The starting design was an 83-residue helical minibinder directed against 5-carboxymethyl-2-hydroxymuconate Delta-isomerase from Neisseria sp. 3986. All structures and outcomes described here came from computation, and none was measured experimentally.

Target sequence: MPHLMVEISAGLAVDETKLLADLAQALYDSGEFVLGDIKSRLYRADVSLVGTGGGGQDFIAVRLLLLAGRTDAVKQALAQAVLAVLGGLPFDCKPQYSVEVVELSPLYRKA

Starting binder sequence: DDDEDEDEEFLIVAFRIIARAVRRFRRARARGNGAADRRSLRAAVILAIAFIRFARRNRSRRNEELFREARELFRILRELFRQ

The predicted pose of the binder on its target:
């Protein structure tokens, strides 16, 4: 049901599959989702820049798309869990992290 | 009242994630594989800190119980992480 979308800056060195697995595990541990319903993907920017680009800064931006109906508190806990996974990553130069929880339209369908 | 219910929902969901991470790490340690999951343990510590901050800002009788449980999990996490 939920879609987990991860976007990373062009030059960021990270184990991509492990990152997706760790994020999915945190979402599953929440008790909010069936494990097999969590669909994850990662996009690496072809070109990326933070500000004017002078510092070689990286980023990881996560969007979590889920069905409507959960309270803001549950969504906030899910966002904090995602941030915690990102914060646990062992970078020498920490990327900028962001997380957005987006509710799917009630017109959402799957087959 | 609605605010207290929502505050409790946050704490329960976060607590569930933390507790399940601790259980997984303990199982891995019992099998001699504890070192393999240290970044997941670090993530659990970070979430526990966010949990404690939230609980302190949104104190109620119900949240006091969850707060005490989370502090115990945090103590356990710190001991496991040091090993």
């Amino acid at each position: 049901m939920p879609h987990l979308m991860v976007e990373i800056s062009a030059g960021l060195a990270v184990d991509e599959t492990k990152l997706l697995a760790d994020l999915a595990q945190a979402l599953y541990d929440s008790g909010e989702f069936v494990l097999g319903d969590i669909k994850s993907r990662l996009y690496r920017a072809d070109v990326s820049l933070v500000g004017t680009g002078g510092g070689g800064q990286d980023f990881i931006a996560v969007r979590l798309l889920l069905l409507a109906g959960r309270t803001d508190a549950v969504k906030q806990a899910l966002a904090q869990a995602v941030l915690a996974v990102l914060g646990g990553l062992p970078f020498d130069c920490k990327p900028q992290y962001s997380v957005e929880v987006v509710e799917l339209s009630p017109l959402y369908r799957k087959a | 009242d609605d605010d207290e219910d929502e505050d409790e929902e946050f704490l329960i969901v976060a607590f569930r994630i933390i507790a399940r991470a601790v259980r997984r790490f303990r199982r891995a340690r019992a099998r001699g594989n504890g070192a393999a999951d240290r970044r997941s343990l670090r993530a659990a510590v970070i979430l526990a800190i966010a949990f404690i901050r939230f609980a302190r800002r949104n104190r109620s009788r119900r949240n006091e119980e969850l707060f005490r449980e989370a502090r115990e999990l945090f103590r356990i996490l710190r001991e496991l992480f040091r090993q």

The binder lay with its first two helices across a largely helical face of the target. On helix 1, Glu9 hydrogen-bonded to the target's Thr71, Phe10 rested against Gln76, Ala77 and Gln80, and Val13 met Ser30, Val74 and Ala77. Further along, Ile17 lay over the target's Asp29 and Ser30, Arg16 and Arg20 hydrogen-bonded to the backbone of Ser30 and Asp29, respectively, and Arg24 formed a salt bridge with Asp29. On helix 2, Arg39 sat by the target's Lys18, Asp22 and Leu89, while Arg42, Ala43, Ile46 and Leu47 covered the stretch from Gln80 to Gly88.

Each design below was compared with the parent sequence, meaning the best one found up to that point. Replacements always refer to the binder.

## Design 1: E6M and F10M

All told, the variant carrying E6M and F10M in helix 1 was predicted to bind more weakly. Glu6 had only grazed the target's Ala73, whereas Met6 lay against both Asp72 and Ala73. Met10 kept Gln76 and Ala77 and reached Ala73, but gave up the contact that Phe10 had made with Gln80. The binder's Glu9 also gained Ala73, and Val13 lost Val74. The added contact around Ala73 apparently did not make up for what was lost.

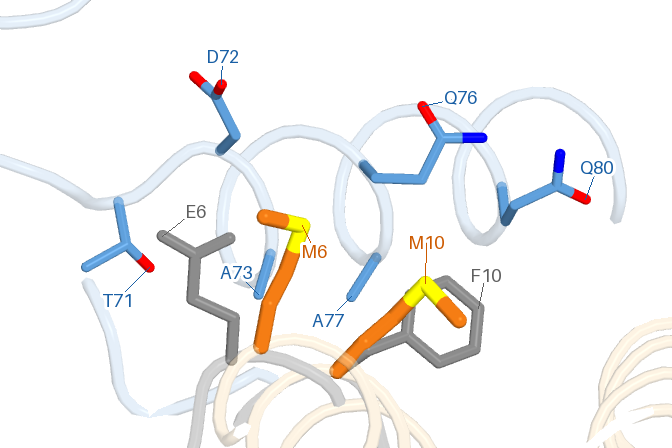
Close-up of E6M and F10M near target residues Asp72, Ala73, Gln76, Ala77 and Gln80, with old side chains in gray, new ones in orange and the target's residues in blue. Dashes in these pictures mark polar contacts in a single prediction; some don't hold up in repeat predictions, and the text doesn't count them.

## Design 2: F10A and V13M

F10A with V13M probably made a much worse binder, according to the prediction. Ala10 touched only the target's Ala73, leaving the surface formed by Gln76, Ala77 and Gln80. Met13 retained the valine's partners and extended to Glu32 and Leu78, while the binder's Glu9 no longer rested against Thr71. Removing the aromatic ring was a plausible cause, although crowding by the longer methionine could also have contributed.

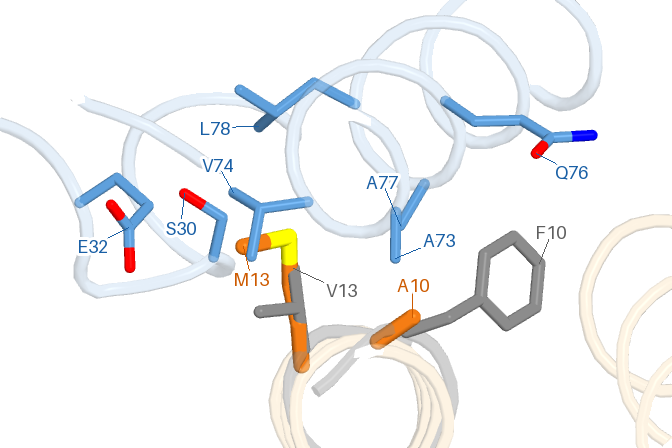
Close-up of F10A and V13M with target residues Ser30, Glu32, Ala73, Val74, Gln76, Ala77 and Leu78.

## Design 3: F10M

With F10M alone, predicted binding went down. As in design 1, the methionine traded the target's Gln80 for Ala73, and the binder's Val13 lost Val74. This replacement was therefore enough to incur a penalty without E6M. A flat, rigid ring probably covered the shallow surface around Ala77 better than a flexible chain did, even though both were hydrophobic.

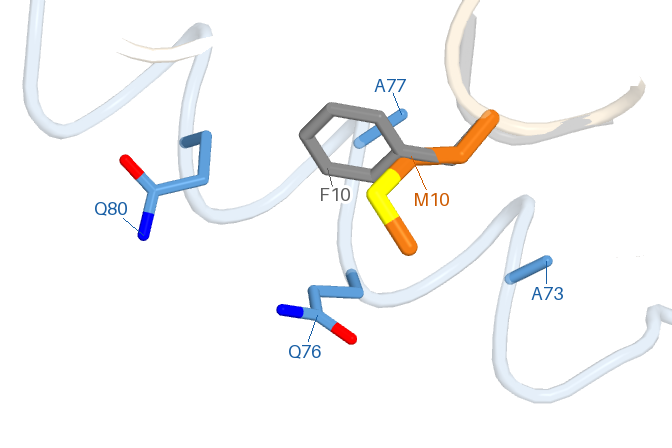
Close-up of F10M with target residues Ala73, Gln76, Ala77 and Gln80.

## Design 4: R20L and I46K

Overall, the variant with R20L in helix 1 and I46K in helix 2 was expected to bind far more weakly. Leu20 still touched the target's Asp29 but could not donate the arginine's hydrogen bond to its backbone. Lys46 lay over Ala84 and Gly87, as the isoleucine had, but brought a positive charge near the target's Lys94. The binder's Arg39 also lost its packing against Lys18. Both the missing hydrogen bond and the charge repulsion were likely liabilities, and their shares could not be separated.

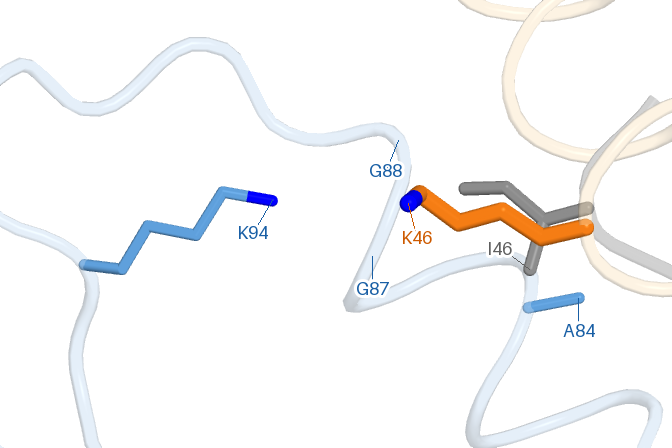
Close-up of I46K with target residues Ala84, Gly87, Gly88 and Lys94.

## Design 5: E6F

The prediction marked E6F as a probable step down in binding. Where the glutamate had merely brushed the target's Ala73, the ring lay against Asp72, Ala73 and Gln76. Elsewhere, the binder's Glu9 lost Val74 and Arg39 lost Leu89. A bulky group at this edge may have nudged the binder away from its other contacts. As in design 1, more hydrophobic contact at position 6 came with no net gain.

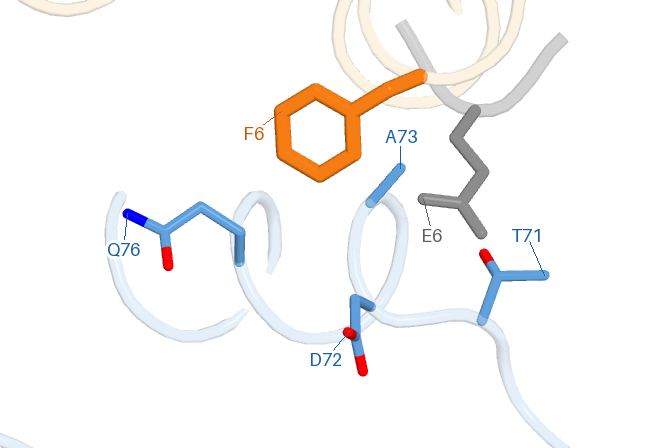
Close-up of E6F with target residues Thr71, Asp72, Ala73 and Gln76.

## Design 6: I17Y

The effect of I17Y was a large fall in predicted binding. Ile17 had lain against the target's Asp29 and Ser30 in the middle of the helix 1 contact strip. With tyrosine there, the binder could not be placed reliably, so no new contacts could be assigned. The larger ring and its hydroxyl probably did not fit the space that the isoleucine had filled.

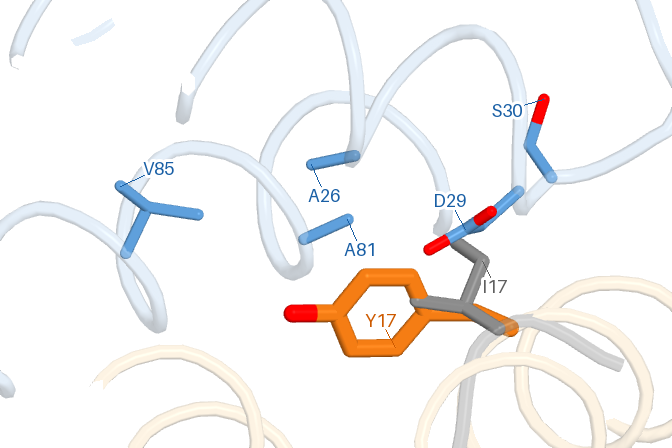
Close-up of I17Y with target residues Ala26, Asp29, Ser30, Ala81 and Val85.

## Design 7: D37Y and A43F

Taken together, D37Y and A43F gave a variant modelled to bind much more weakly. Asp37, in a binder loop, had been marginally in touch with the target's Lys18, and Tyr37 found no consistent partner. On helix 2, Phe43 kept the alanine's contact with Val85 and added Ala26 and Ala84, but the binder's Val13 lost Val74 and Arg39 lost Leu89. The ring may have propped the two surfaces apart, although removing a negative charge near Lys18 could also have mattered.

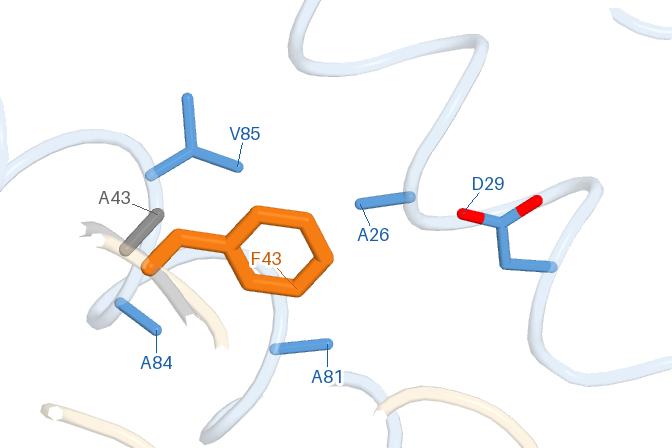
Close-up of A43F with target residues Ala26, Asp29, Ala81, Ala84 and Val85.

## Design 8: E9L and A14E

The helix 1 pair E9L and A14E was assessed as a much poorer binder in the prediction. Glu9 had hydrogen-bonded to the target's Thr71 and touched Val74, and Ala14 had just reached Ala77. The variant had no dependable placement on the target. Leucine could not have supplied the hydrogen bond, and glutamate would have pushed a charge toward a nonpolar surface, so either replacement might have been responsible.

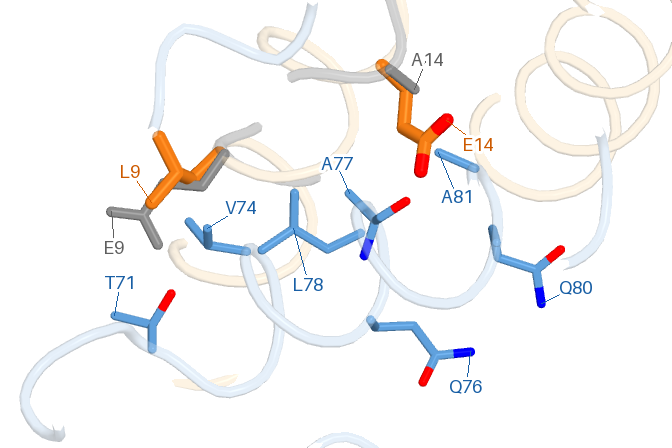
Close-up of E9L and A14E, with the variant laid onto the parent's pose, showing target residues including Thr71, Val74 and Ala77.

## Design 9: V13N and R24N

With V13N and R24N, computed binding dropped steeply. Val13 had sat among the target's Ser30, Val74 and Ala77, and Arg24 had lain along Gln25 while pairing with Asp29. The variant's position was too uncertain for contacts to be read. Asparagine was presumably too polar for the first site, and it lacked the charge needed for the salt bridge at the second. Neither effect was tested alone.

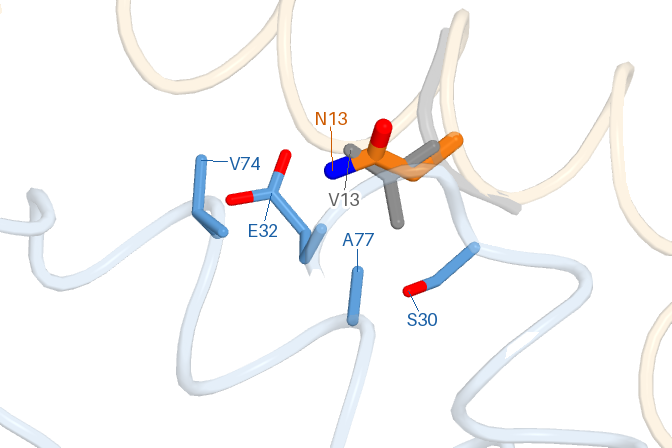
Close-up of V13N, with the variant laid onto the parent's pose, showing target residues Ser30, Glu32, Val74 and Ala77.

## Design 10: E9W and R39Q

On balance, the variant with E9W and R39Q was predicted to bind far more weakly. The replacements removed the glutamate that bonded to the target's Thr71 and the arginine beside Lys18, Asp22 and Leu89, and no trustworthy binding arrangement emerged. As in design 8, a hydrophobic residue had displaced Glu9, which hinted that its polar contact mattered. Both designs, however, carried a second replacement.

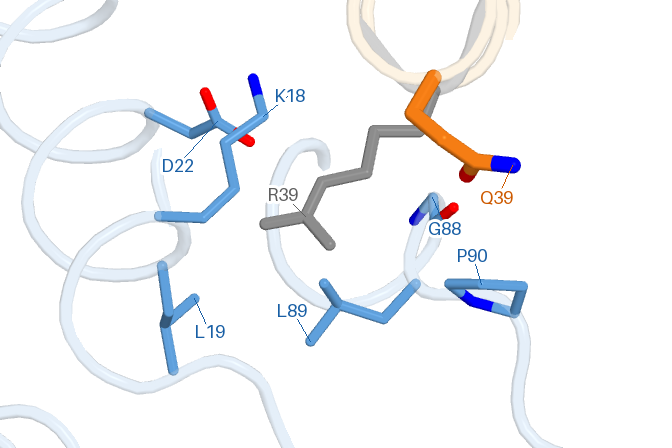
Close-up of R39Q, with the variant laid onto the parent's pose, showing target residues including Lys18, Asp22 and Leu89.

## Design 11: F10K and R42E

F10K with R42E probably yielded a much weaker binder, as modelled. Phe10 had covered the target's Gln76, Ala77 and Gln80, and Arg42 on helix 2 had rested against Gly88. Again, the binder could not be positioned with confidence. Exchanging the ring for a charged chain fitted the losses seen with methionine and alanine at position 10, but the charge reversal at position 42 may have played a part too.

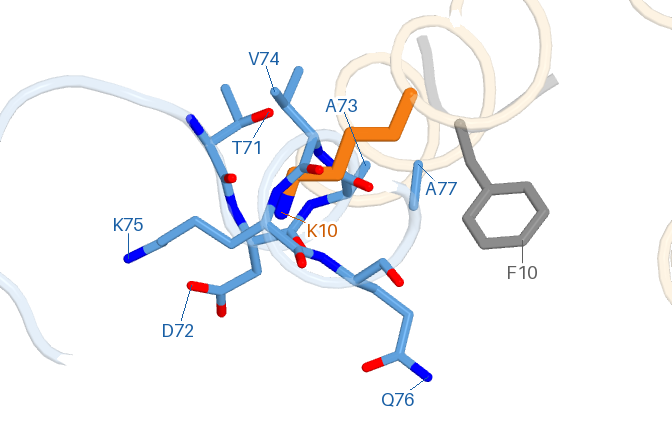
Close-up of F10K, with the variant laid onto the parent's pose, showing target residues including Ala73, Gln76 and Ala77.

## Design 12: R39S

With R39S, predicted binding went up. Arg39 on helix 2 had formed a salt bridge with the target's Asp22 and lain against Lys18 and Leu89, but it had also held its positive charge close to that of Lys18. Ser39 gave up those interactions and hydrogen-bonded to Lys18 instead. Turning a repulsion into a hydrogen bond apparently outweighed the lost salt bridge. Glutamine had also been neutral in charge, but its effect in design 10 could not be separated from that of E9W. The R39S design became the parent sequence.

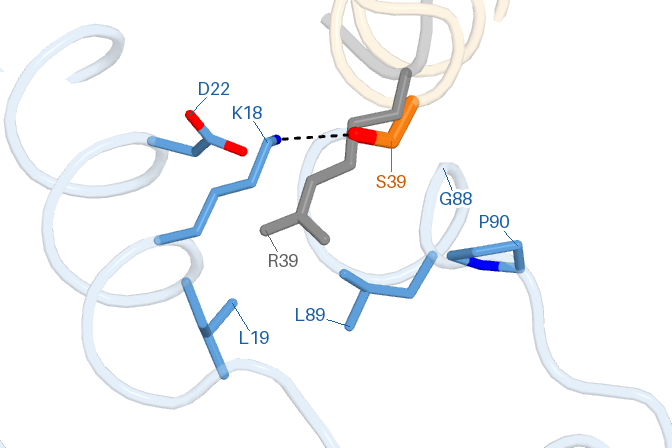
Close-up of R39S with target residues including Lys18, Asp22 and Leu89.

## Design 13: R20E

All told, the R20E variant was expected to bind much more weakly. Arg20 had lain against the target's Asp29 and hydrogen-bonded to its backbone. Glu20 made no lasting contact, and the binder adopted a different pose. A carboxylate could not donate that bond and would probably have been repelled by Asp29. Together with the leucine in design 4, this suggested that position 20 needed a hydrogen-bond donor, preferably a positively charged one.

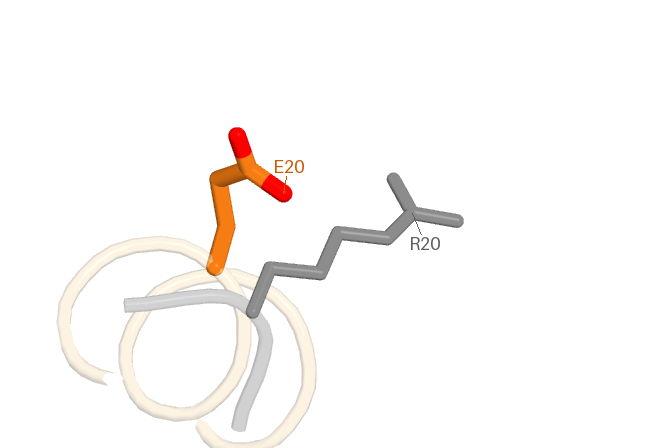
Close-up of R20E, with the old binder laid onto the new pose and no target residue near enough to be drawn.

## Design 14: N33P and A50V

The prediction rated N33P with A50V as a probable improvement in binding. Loop position 33 stayed clear of the target as either asparagine or proline. On helix 2, Ala50 had scarcely reached the target's Gln80, whereas Val50 settled against it. The binder's Val13 lost Val74, so that loss alone was unlikely to explain the earlier declines. Valine may have filled a small gap, and proline may have stiffened the loop, but neither was tested separately. Both joined R39S in the parent sequence.

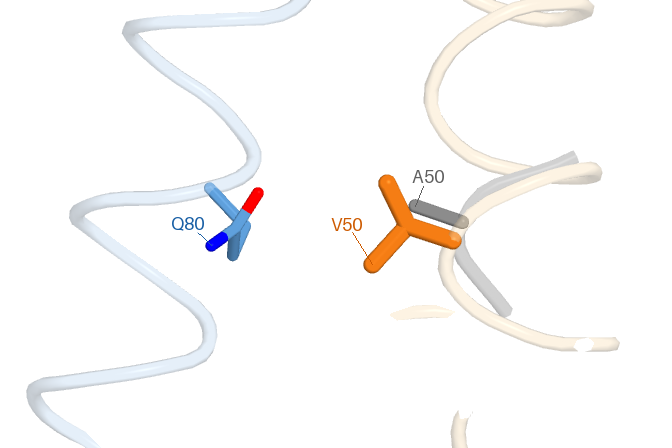
Close-up of A50V with target residue Gln80.

## Design 15: V13F and R16K

Under V13F and R16K, modelled binding fell sharply. Val13 had touched the target's Ser30 and Ala77, and Phe13 additionally reached Glu32, Val74 and Leu78. Lys16 preserved the arginine's charge but lost its hydrogen bond to the Ser30 backbone and had no stable partner. The binder's Arg20 lost its bond to the Asp29 backbone as well, Glu9 and Phe10 picked up Ala73, and Glu6 came near the similarly charged Asp72. The large ring may have displaced helix 1, or lysine may have been a poor substitute for the longer arginine.

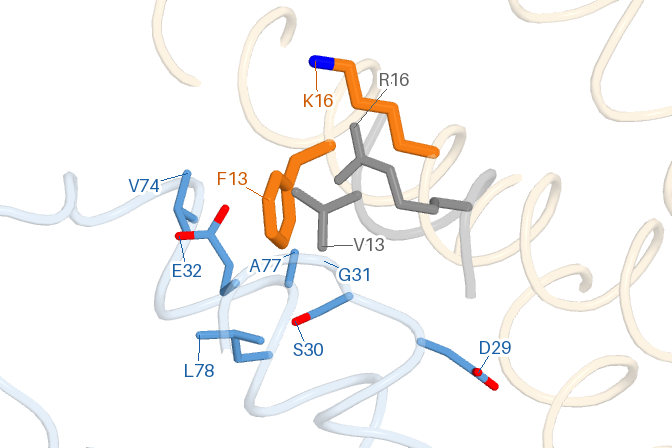
Close-up of V13F and R16K with target residues including Asp29, Ser30, Glu32, Val74, Ala77 and Leu78.

## Design 16: D2P and R71Q

Overall, the variant with D2P and R71Q was predicted to bind about as well as the parent sequence. Neither position 2, at the start of helix 1, nor position 71, in helix 3, engaged the target before or after replacement, consistent with the neutral result. The pair was not carried forward.

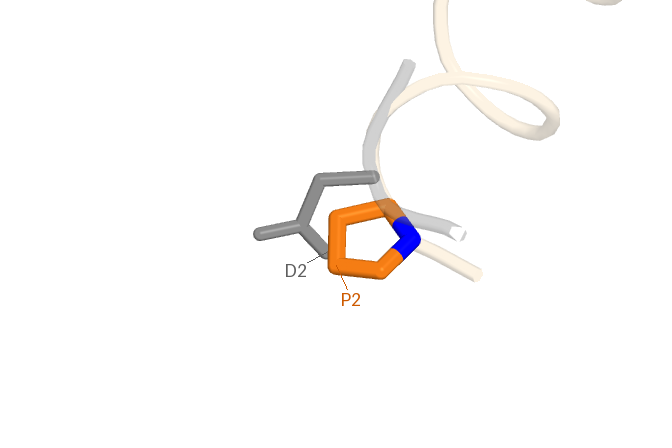
Close-up of D2P, with no target residue near enough to be drawn.

## The final design and the target's preferences

The best sequence was that of design 14, which combined N33P, R39S and A50V. It was predicted to bind more strongly than the starting design, and its interface was modelled with confidence.

Final binder sequence: DDDEDEDEEFLIVAFRIIARAVRRFRRARARGPGAADRSSLRAAVILAIVFIRFARRNRSRRNEELFREARELFRILRELFRQ

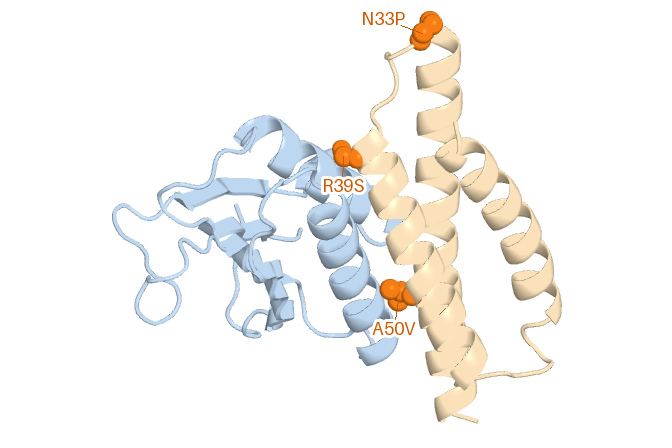
The whole final complex, with the target in pale blue, the binder in pale orange and the side chains that differ from the start as orange spheres.

The predictions favored keeping helix 1 intact, with an aromatic ring at position 10 over the target's Gln76, Ala77 and Gln80, and compact aliphatic residues at 13 and 17 beside Ser30. Around these, they favored Arg20 bonded to the Asp29 backbone and, on the evidence of paired replacements only, Glu9 at Thr71, Arg16 at the Ser30 backbone and Arg24 paired with Asp29.

On helix 2, the predictions favored a small, neutral hydrogen-bonding residue at position 39 facing the target's Lys18, which in the final model also formed a salt bridge with the binder's Asp37. The preferred sequence had Arg42 bonded to the Gly88 backbone and nonpolar Ala43, Ile46, Leu47 and Val50 along the target's helix from Gln80 to Gly87.

The predictions argued against large rings at positions 6 and 17, and less directly at 13 and 43. They also disfavored a negative charge facing Asp29 and a positive charge beside Lys18 or, more tentatively, Lys94. Larger side chains often touched more of the target while predicted binding fell, so close fit and compatible charge appeared to matter more than added contact.